Designing a nanobody against a DUF7079 domain-containing protein

The target was a DUF7079 domain-containing protein from Pseudomonadota.

Target sequence: MGGQLDQRELWLALSYLFVDNEVDYVQIAAVAKSYSMVDVEDALFKMVAPVCIFNFFVSVPPIWFCFDREQLFSDIDSLIEKRAKQGPLGKCFTAVGERVLRFLGSDDWAELKAEIERANQKWG

Starting nanobody, numbered sequentially along the chain: QLQLVESGGGLVQAGGSMRLSCAASRNISKSIVGWHRQAPGKQRELVAKILIFSTEYADSVKGRFTISRDNTKNTVYLQMNSLKVEDTAVYYCAASGFFSNYLYWGQGTQVTVSS

Structure prediction before any mutation:
């Protein structure tokens, strides 16, 4: 495998944040450490979180639904296609939604980011 | 991960008041936090829940209990007023992060209401 990074591998790893079990940040970081921090953050908040979150602003508790890799990739592909067709107003709503997700997920992101930084500082 | 520690429980006479605290090991300002209770021989039940912009209460405690959050202390409170003997239970706080449905639970604090 040459030096190219598989964006879908990163998406899949990040989707493990959206589970009914205790999150395994070490496992996610082991994959994410190979990507730049900017690329990880953007993949999370621009691609994976929008696909994996249902009813976030309306109901209690929010319902998350990411079960398998093929559904994840299909949903992200659909999101990309939808965004390619957006006019200026739609792009504005997408940007606002991203900022809300970054605000609401900032503590969970901070925990993953710290684990990625730990994984990059190991020796031996 | 998220650790929760309850405190403030104890013995109180019926009609009295008590405030429970749930201290978190990290920032919970964007978390959903709930208070649950389990009376002897009964199933654990949700008592109160605080979201970012709203609160919810079980019918049995509405008007008597108030849930609140102090984000500067990473702490959620349950103010319990007009206590009744049937409020006797172990009270647990539970919280989730934003991305996962997984609930982190505290160890519980005993509340005993004597007549």
């Amino acid at each position: 495998m040459g030096g190219q990074l598989d964006q879908r591998e990163l998406w899949l790893a990040l989707s493990y944040l959206f589970v009914d079990n205790e999150v395994d940040y070490v496992q996610i970081a082991a994959v994410a450490k190979s990507y730049s921090m900017v690329d990880v953050e953007d993949a999370l908040f621009k691609m994976v979180a929008p696909v994996c979150i249902f009813n976030f602003f309306v109901s209690v508790p929010p319902i998350w639904f990411c079960f398998d890799r093929e559904q994840l990739f299909s949903d992200i592909d659909s999101l990309i296609e939808k965004r390619a067709k957006q006019g200026p107003l739609g792009k504005c709503f997408t940007a606002v939604g991203e900022r809300v997700l970054r605000f609401l997920g900032s503590d969970d992101w901070a925990e993953l980011k710290a684990e990625i930084e730990r994984a990059n500082q190991k020796w031996g | 991960q998220l650790q929760l520690v309850e405190s403030g429980g104890g013995l109180v006479q019926a009609g009295g008041s008590m405030r429970l605290s749930c201290a978190a090991s990290r920032n919970i300002s964007k978390s959903i936090v709930g208070w649950h209770r389990q009376a002897p021989g009964k199933q654990r039940e949700l008592v109160a829940k605080i979201l970012i912009f709203s609160t919810e209460y079980a019918d049995s405690v509405k008007g008597r209990f108030t849930i609140s959050r102090d984000n500067t202390k990473n702490t959620v409170y349950l103010q319990m007023n007009s206590l009744k003997v049937e409020d006797t239970a172990v009270y647990y706080c539970a919280a989730s992060g934003f991305f996962s449905n997984y609930l982190y639970w505290g160890q519980g604090t005993q509340v005993t209401v004597s007549s």

Every structure and outcome here came from prediction, and nothing was measured in an experiment.

The first mutant was K30->N + L51->S. In the nanobody's CDR1, K30 rested against target F103 and L104, hydrogen-bonded to S106 and formed a salt bridge with D107, while L51 in CDR2 had no consistent partner. The pair was predicted to be tolerated, with no gain, so the starting design was kept. N30 made hydrogen bonds with target F103, S106 and D107, which may have offset the lost salt bridge. S51 found no stable contact.

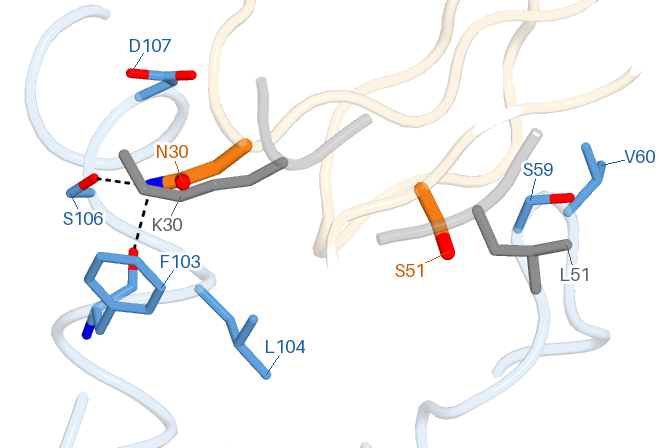
K30->N + L51->S near target F103, L104, S106 and D107, with old side chains in gray, new ones in orange and target residues in blue. Throughout, dashed lines are the polar contacts of just the one model drawn; the description keeps to bonds found in a majority of the models.

Y102->N replaced a CDR3 tyrosine that lay against target N21 and E22. It came out behind in the prediction. The mutant could not be placed reliably on the target, so its contacts were unknown, though asparagine may have been too short to cover the same surface.

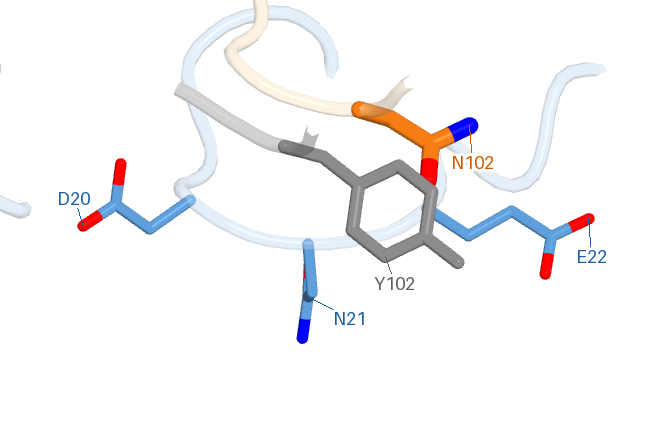
Y102->N beside target D20, N21 and E22.

K30->Q + S100->W changed the lysine paired with target D107 and a CDR3 serine that hydrogen-bonded to the backbone of target V19 and N21. This was predicted to diminish binding. No dependable complex emerged. Tryptophan may have been too bulky for the serine's place, but its effect could not be separated from the glutamine's.

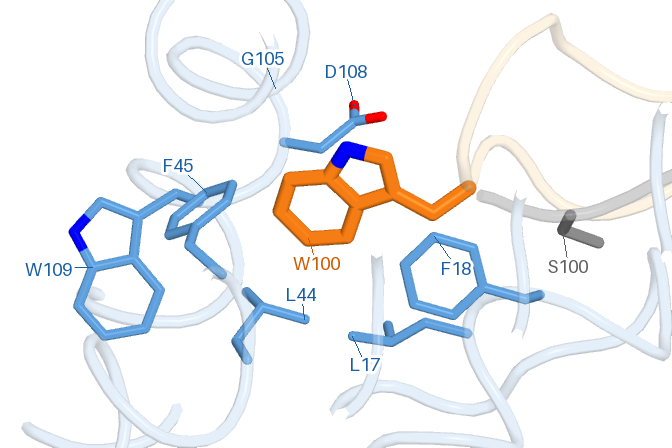
S100->W with target L17, F18, L44, F45 and D108.

L51->V + I52->L altered neighbours in CDR2, of which only I52 consistently touched the target, at L104. The mutant came out level in the prediction and was not carried forward. L52 met the same target leucine and V51 remained without a regular partner, suggesting that one aliphatic side chain could stand in for another here.

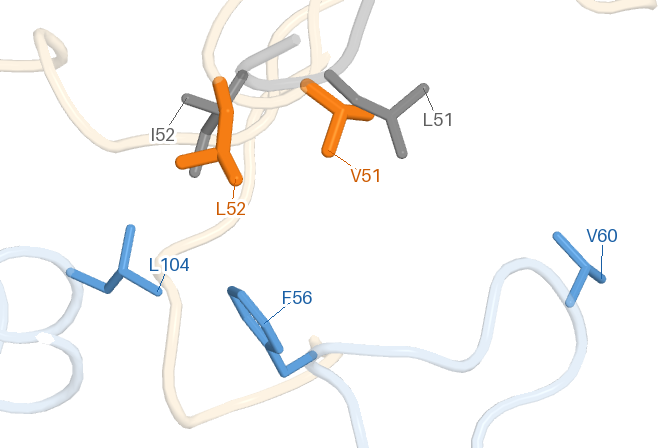
L51->V + I52->L near target F56, V60 and L104.

F99->I replaced a CDR3 ring that sat among target L17, F18, L44, F45, G105 and D108. The replacement was predicted to be damaging, and it left the nanobody's position uncertain. Isoleucine is also hydrophobic, so the likely problem was shape: a shorter, branched side chain may not fill this largely nonpolar pocket as a flat ring does.

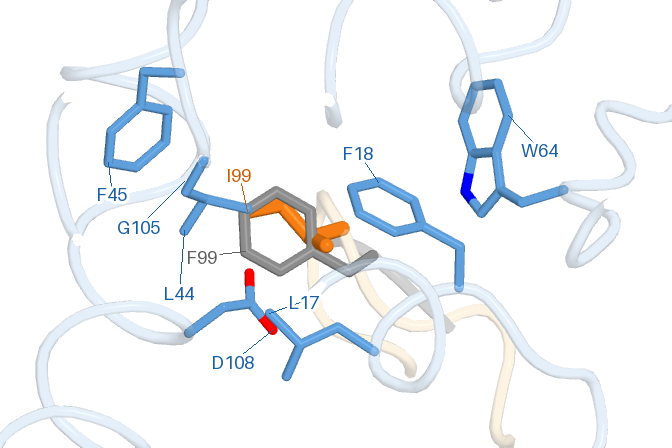
F99->I among target L17, F18, L44 and F45.

In R26->N + Y102->R, the nanobody exchanged a CDR1 arginine that formed salt bridges with target D108 and E111, along with the tyrosine beside target N21 and E22. The prediction put it behind the starting design. Its contacts could not be read with confidence. Removing a positive charge from that acidic patch was a plausible cost, but either replacement could have been responsible.

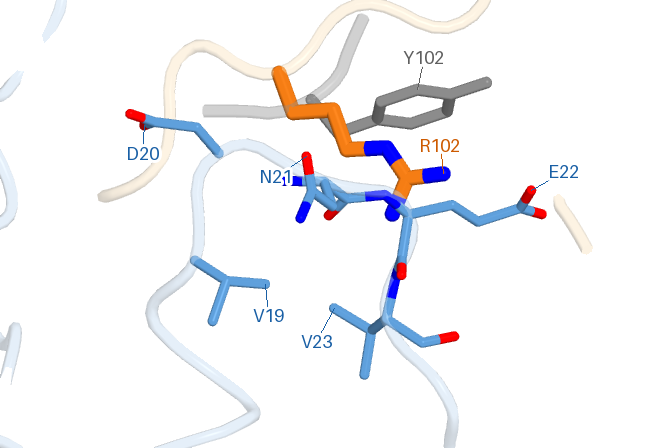
Y102->R from the double mutant, overlaid on the earlier design's pose near target D20, N21 and E22.

Y102->R was then tried alone, again replacing the ring against target N21 and E22. It was predicted to diminish binding, and no trustworthy arrangement was found. Arginine was therefore unfavourable even with nanobody R26 intact. The acidic target residues nearby were apparently not enough to make it fit.

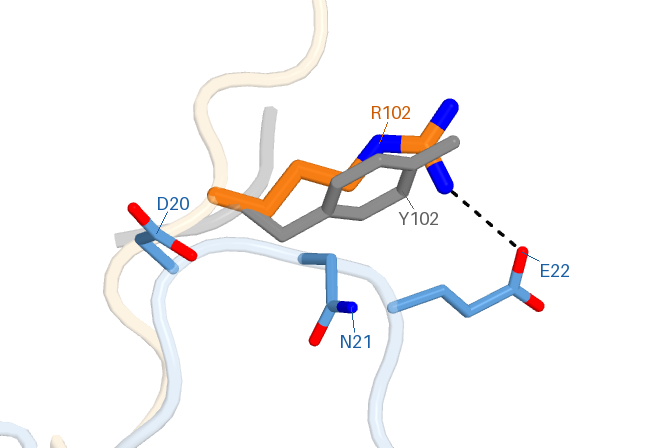
Y102->R beside target D20, N21 and E22.

F99->E put glutamate in place of the ring surrounded by target L17, F18, L44 and F45. This mutant came out behind in the prediction, without a well-defined complex. Burying a charge among nonpolar side chains is usually costly, and target D108 may have added repulsion.

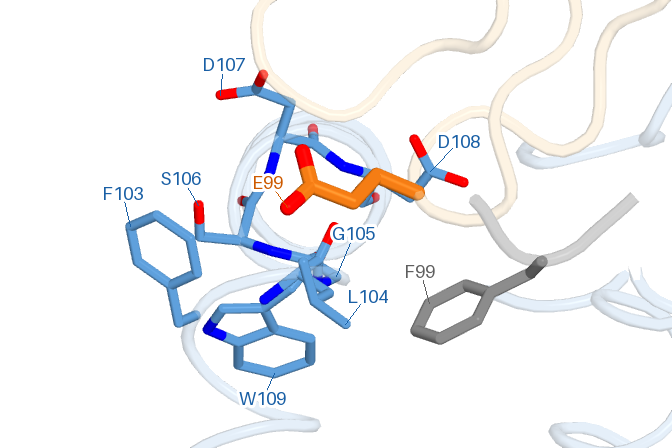
F99->E overlaid on the earlier design's pose, with target L104, G105, D107 and D108.

N101->Q lengthened a CDR3 side chain by one carbon. The asparagine had touched target D20 and W64, hydrogen-bonded to D20 and shared a backbone hydrogen bond with target V19. The replacement was predicted to boost binding, and the mutant became the best design so far. Q101 kept only the backbone bond to V19. The contacts did not readily explain the gain, although asparagine's fit against D20 and W64 may have been awkward.

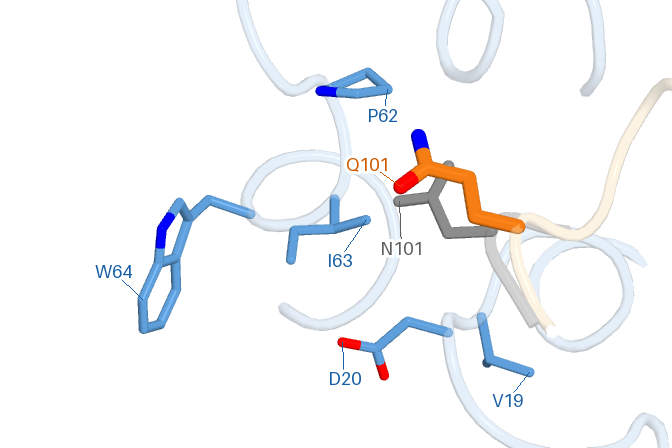
N101->Q near target V19, D20 and W64.

On that background came F53->S + F99->Y. Nanobody F53, in CDR2, only grazed target F103 and L104, whereas F99 occupied the nonpolar pocket, where it now also reached target I53. Together they were predicted to be damaging. The model gave no reliable placement. Tyrosine's hydroxyl may have been unwelcome in the pocket, though losing the CDR2 ring could also have mattered.

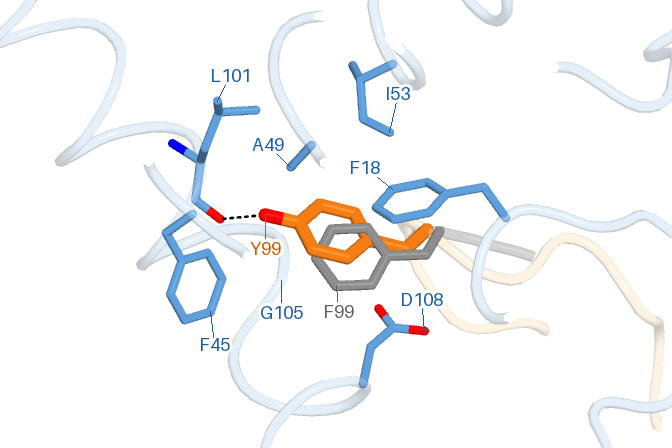
F99->Y among target F18, F45, A49 and I53.

I52->L + G97->L combined a replacement beside target L104 with one at a CDR3 glycine that just brushed target D108. This pair was predicted to be advantageous, and both were carried forward. L52 stayed against L104, while L97 lay along target D107 and D108. Nearby, nanobody F99 traded target L17 for A49, and the S100 backbone gained a hydrogen bond to D108. Since I52->L had made little difference in an earlier pairing, the added surface at 97 was the likelier cause, though it was never tested alone.

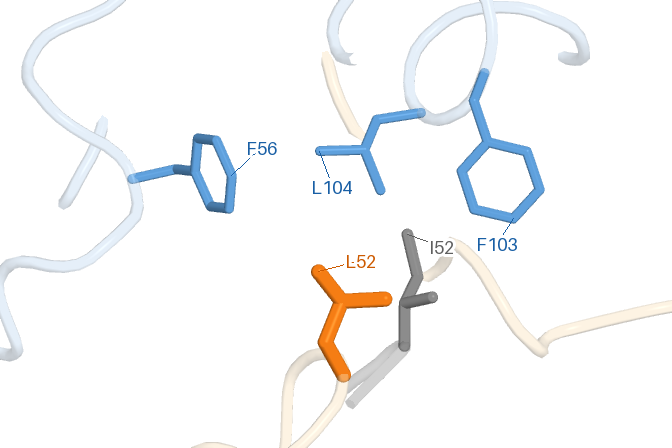
I52->L near target F56, F103 and L104.

L97->Y + F98->M changed that new leucine on target D107 and D108, plus the adjacent ring, which touched target I53 and L104. In the prediction, it fell behind the best design so far. Y97 kept the leucine's partners and added a hydrogen bond to target E111. M98 retained L104 and a backbone bond to D108 but lost I53. Poorer hydrophobic packing may have outweighed the new bond, or tyrosine may itself have fitted less well.

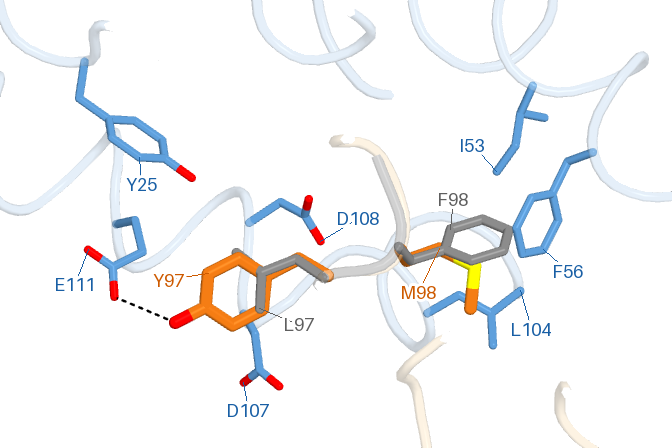
L97->Y + F98->M with target I53, L104, D107, D108 and E111.

S31->F placed a ring at a CDR1 position that had no lasting contact with the target. It came out ahead in the prediction and joined the best design so far. F31 leaned on target D107, while nanobody Q101 gave up a contact it had regained with target D20. Phenylalanine cannot pair with aspartate's charge, so the benefit probably came from covering more of that helix.

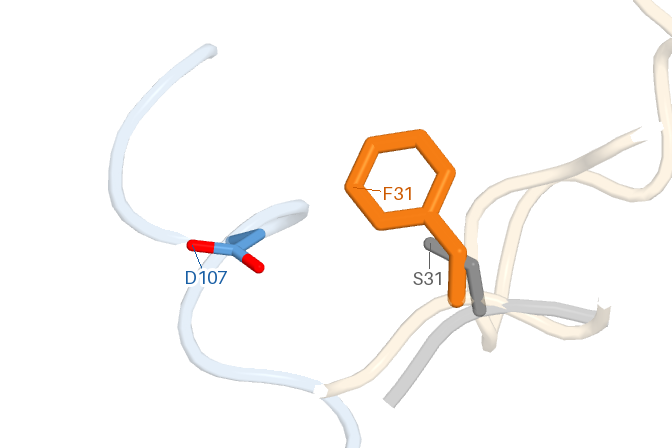
S31->F beside target D107.

Q101->N restored the original residue where glutamine had only a backbone hydrogen bond with target V19. The reversal was predicted to diminish binding. N101 pressed against target D20 and W64 and hydrogen-bonded to both, but the V19 bond disappeared, as did the one from the nanobody's S100 backbone to target D108. Those side-chain contacts may have drawn the loop out of a better position.

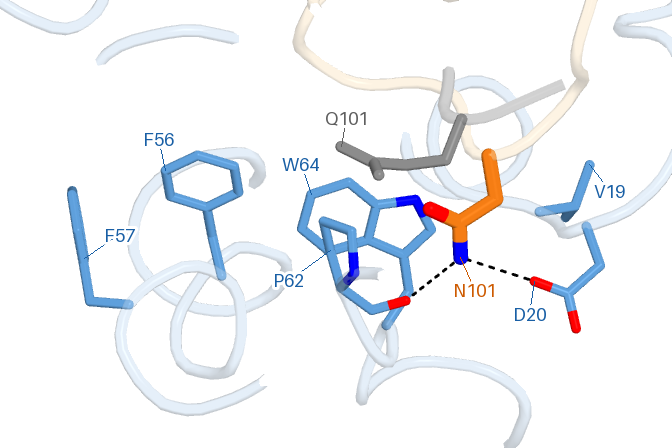
Q101->N near target V19, D20, P62 and W64.

F98->V + F99->W shrank one CDR3 side chain and enlarged the next. F98 had rested on target L104, F99 had nestled among target F18, L44, F45, A49 and I53, and both backbones had bonded to D108. The combination was predicted to be severely damaging, with no credible binding geometry. Valine may have left a gap while tryptophan overfilled the pocket, but their separate effects were unknown.

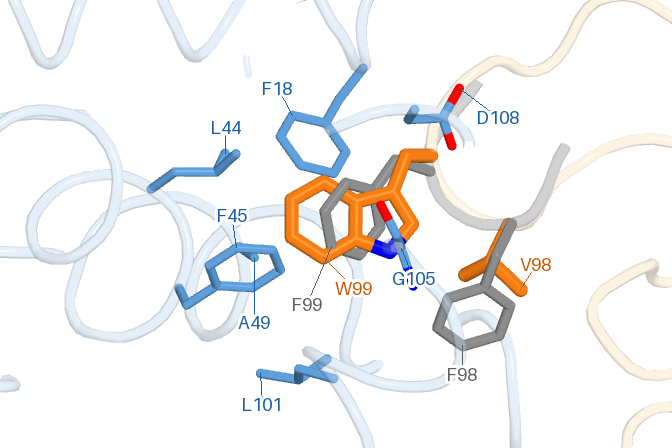
F98->V + F99->W with target F18, L44, F45, A49 and D108.

Q101->F tried an aromatic side chain at the position held to target V19 through its backbone. The prediction placed this mutant behind. F101 preserved that bond and spread across target V19, D20, P62, I63 and W64, so a shortage of contacts was no explanation. Like asparagine, it engaged W64 and fared worse than glutamine, hinting that leaning into this patch did not suit the loop.

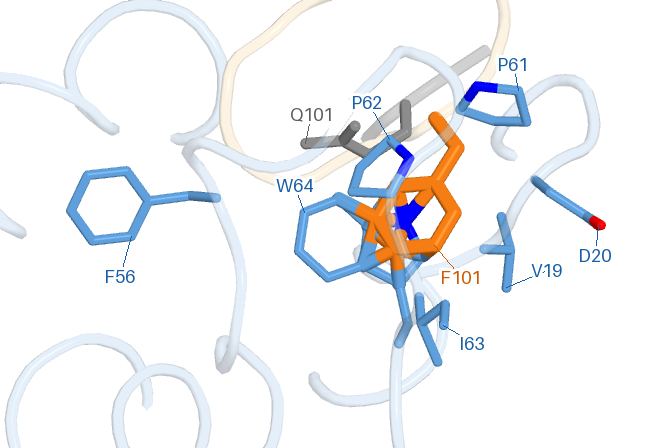
Q101->F among target V19, D20, P62, I63 and W64.

L51->W + F98->N replaced a CDR2 leucine at the fringe of target L104 and the CDR3 ring lying directly against it. Predicted binding was greatly diminished, and the complex was too uncertain to interpret. A small polar residue at 98 probably suited that hydrophobic surface poorly, although the bulky tryptophan could have contributed.

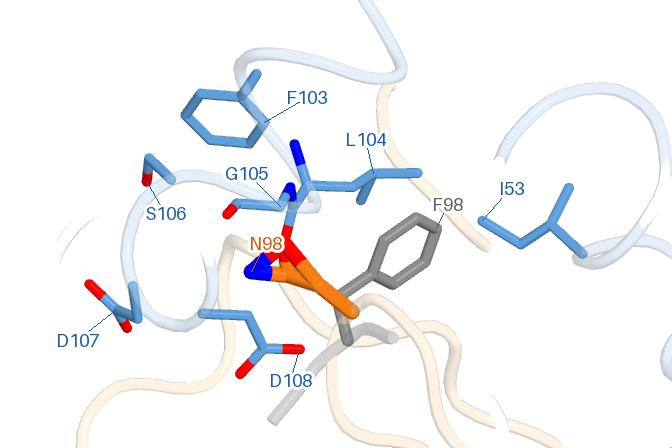
F98->N near target I53, L104, G105 and D108.

K30->N + Y102->K revisited the lysine that now touched target F103 and hydrogen-bonded to S106, together with the tyrosine against target N21 and E22. The pair was predicted to boost binding, and both were kept. N30 contacted target F103 and L104 and hydrogen-bonded to S106 and D107. K102 took a different partner from tyrosine, forming a salt bridge with target E111. That glutamate also gained a hydrogen bond from nanobody Y104 and lost its bridge to R26, while Q101 let go of target V19. The new pairing with E111 may have helped, but neither replacement was isolated. Arginine at 102 had been tried on the starting design, so its different outcome could reflect either side-chain shape or the intervening changes.

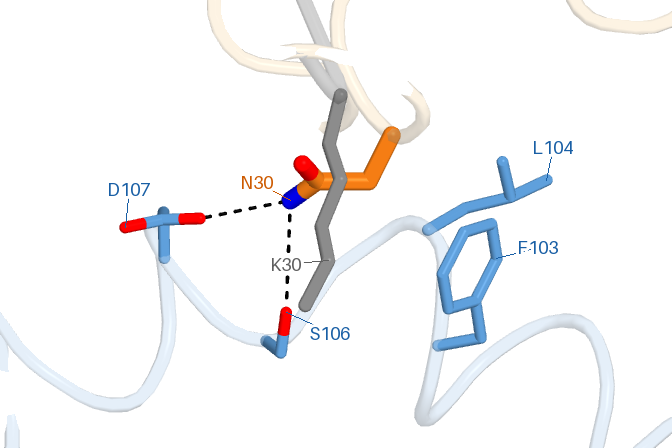
K30->N beside target F103, L104, S106 and D107.

That mutant was the best design overall and came out far ahead of the start in the prediction. It carried K30->N + S31->F + I52->L + G97->L + N101->Q + Y102->K.

Final nanobody: QLQLVESGGGLVQAGGSMRLSCAASRNISNFIVGWHRQAPGKQRELVAKILLFSTEYADSVKGRFTISRDNTKNTVYLQMNSLKVEDTAVYYCAASLFFSQKLYWGQGTQVTVSS

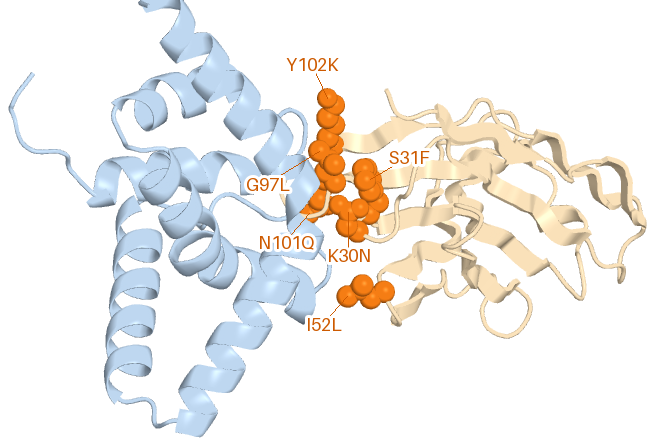
The whole final complex, with the target in pale blue, the nanobody in pale orange and side chains that differ from the start as orange spheres.

Against this target, the predictions favoured a hydrophobic centre built on nanobody F98 and F99. F98 covered target I53, F56 and L104, while F99 filled the pocket lined by target F18, L44, F45, A49 and I53. The backbones of both, along with nanobody S100, hydrogen-bonded to target D108. Every mutant that changed either ring fell behind, although only position 99 was tested alone.

Around that centre, they favoured close coverage of the target stretch from F103 to E111. On the nanobody, this meant an aliphatic residue at 52 against target L104, leucine at 97 and phenylalanine at 31 against target D107, and a hydrogen-bonding side chain at 30. Positive charges at nanobody 26 and 102 paired with target D107 and E111 in the final model. At 101, glutamine was preferred to asparagine or phenylalanine, even though both touched more of the target.

The predictions argued against isoleucine or glutamate at 99 and, on the starting design, asparagine or arginine at 102. With less certainty, because the replacements came in pairs, they also discouraged larger rings at 99, nonaromatic residues at 98 and a bulky side chain in place of the small serine at 100.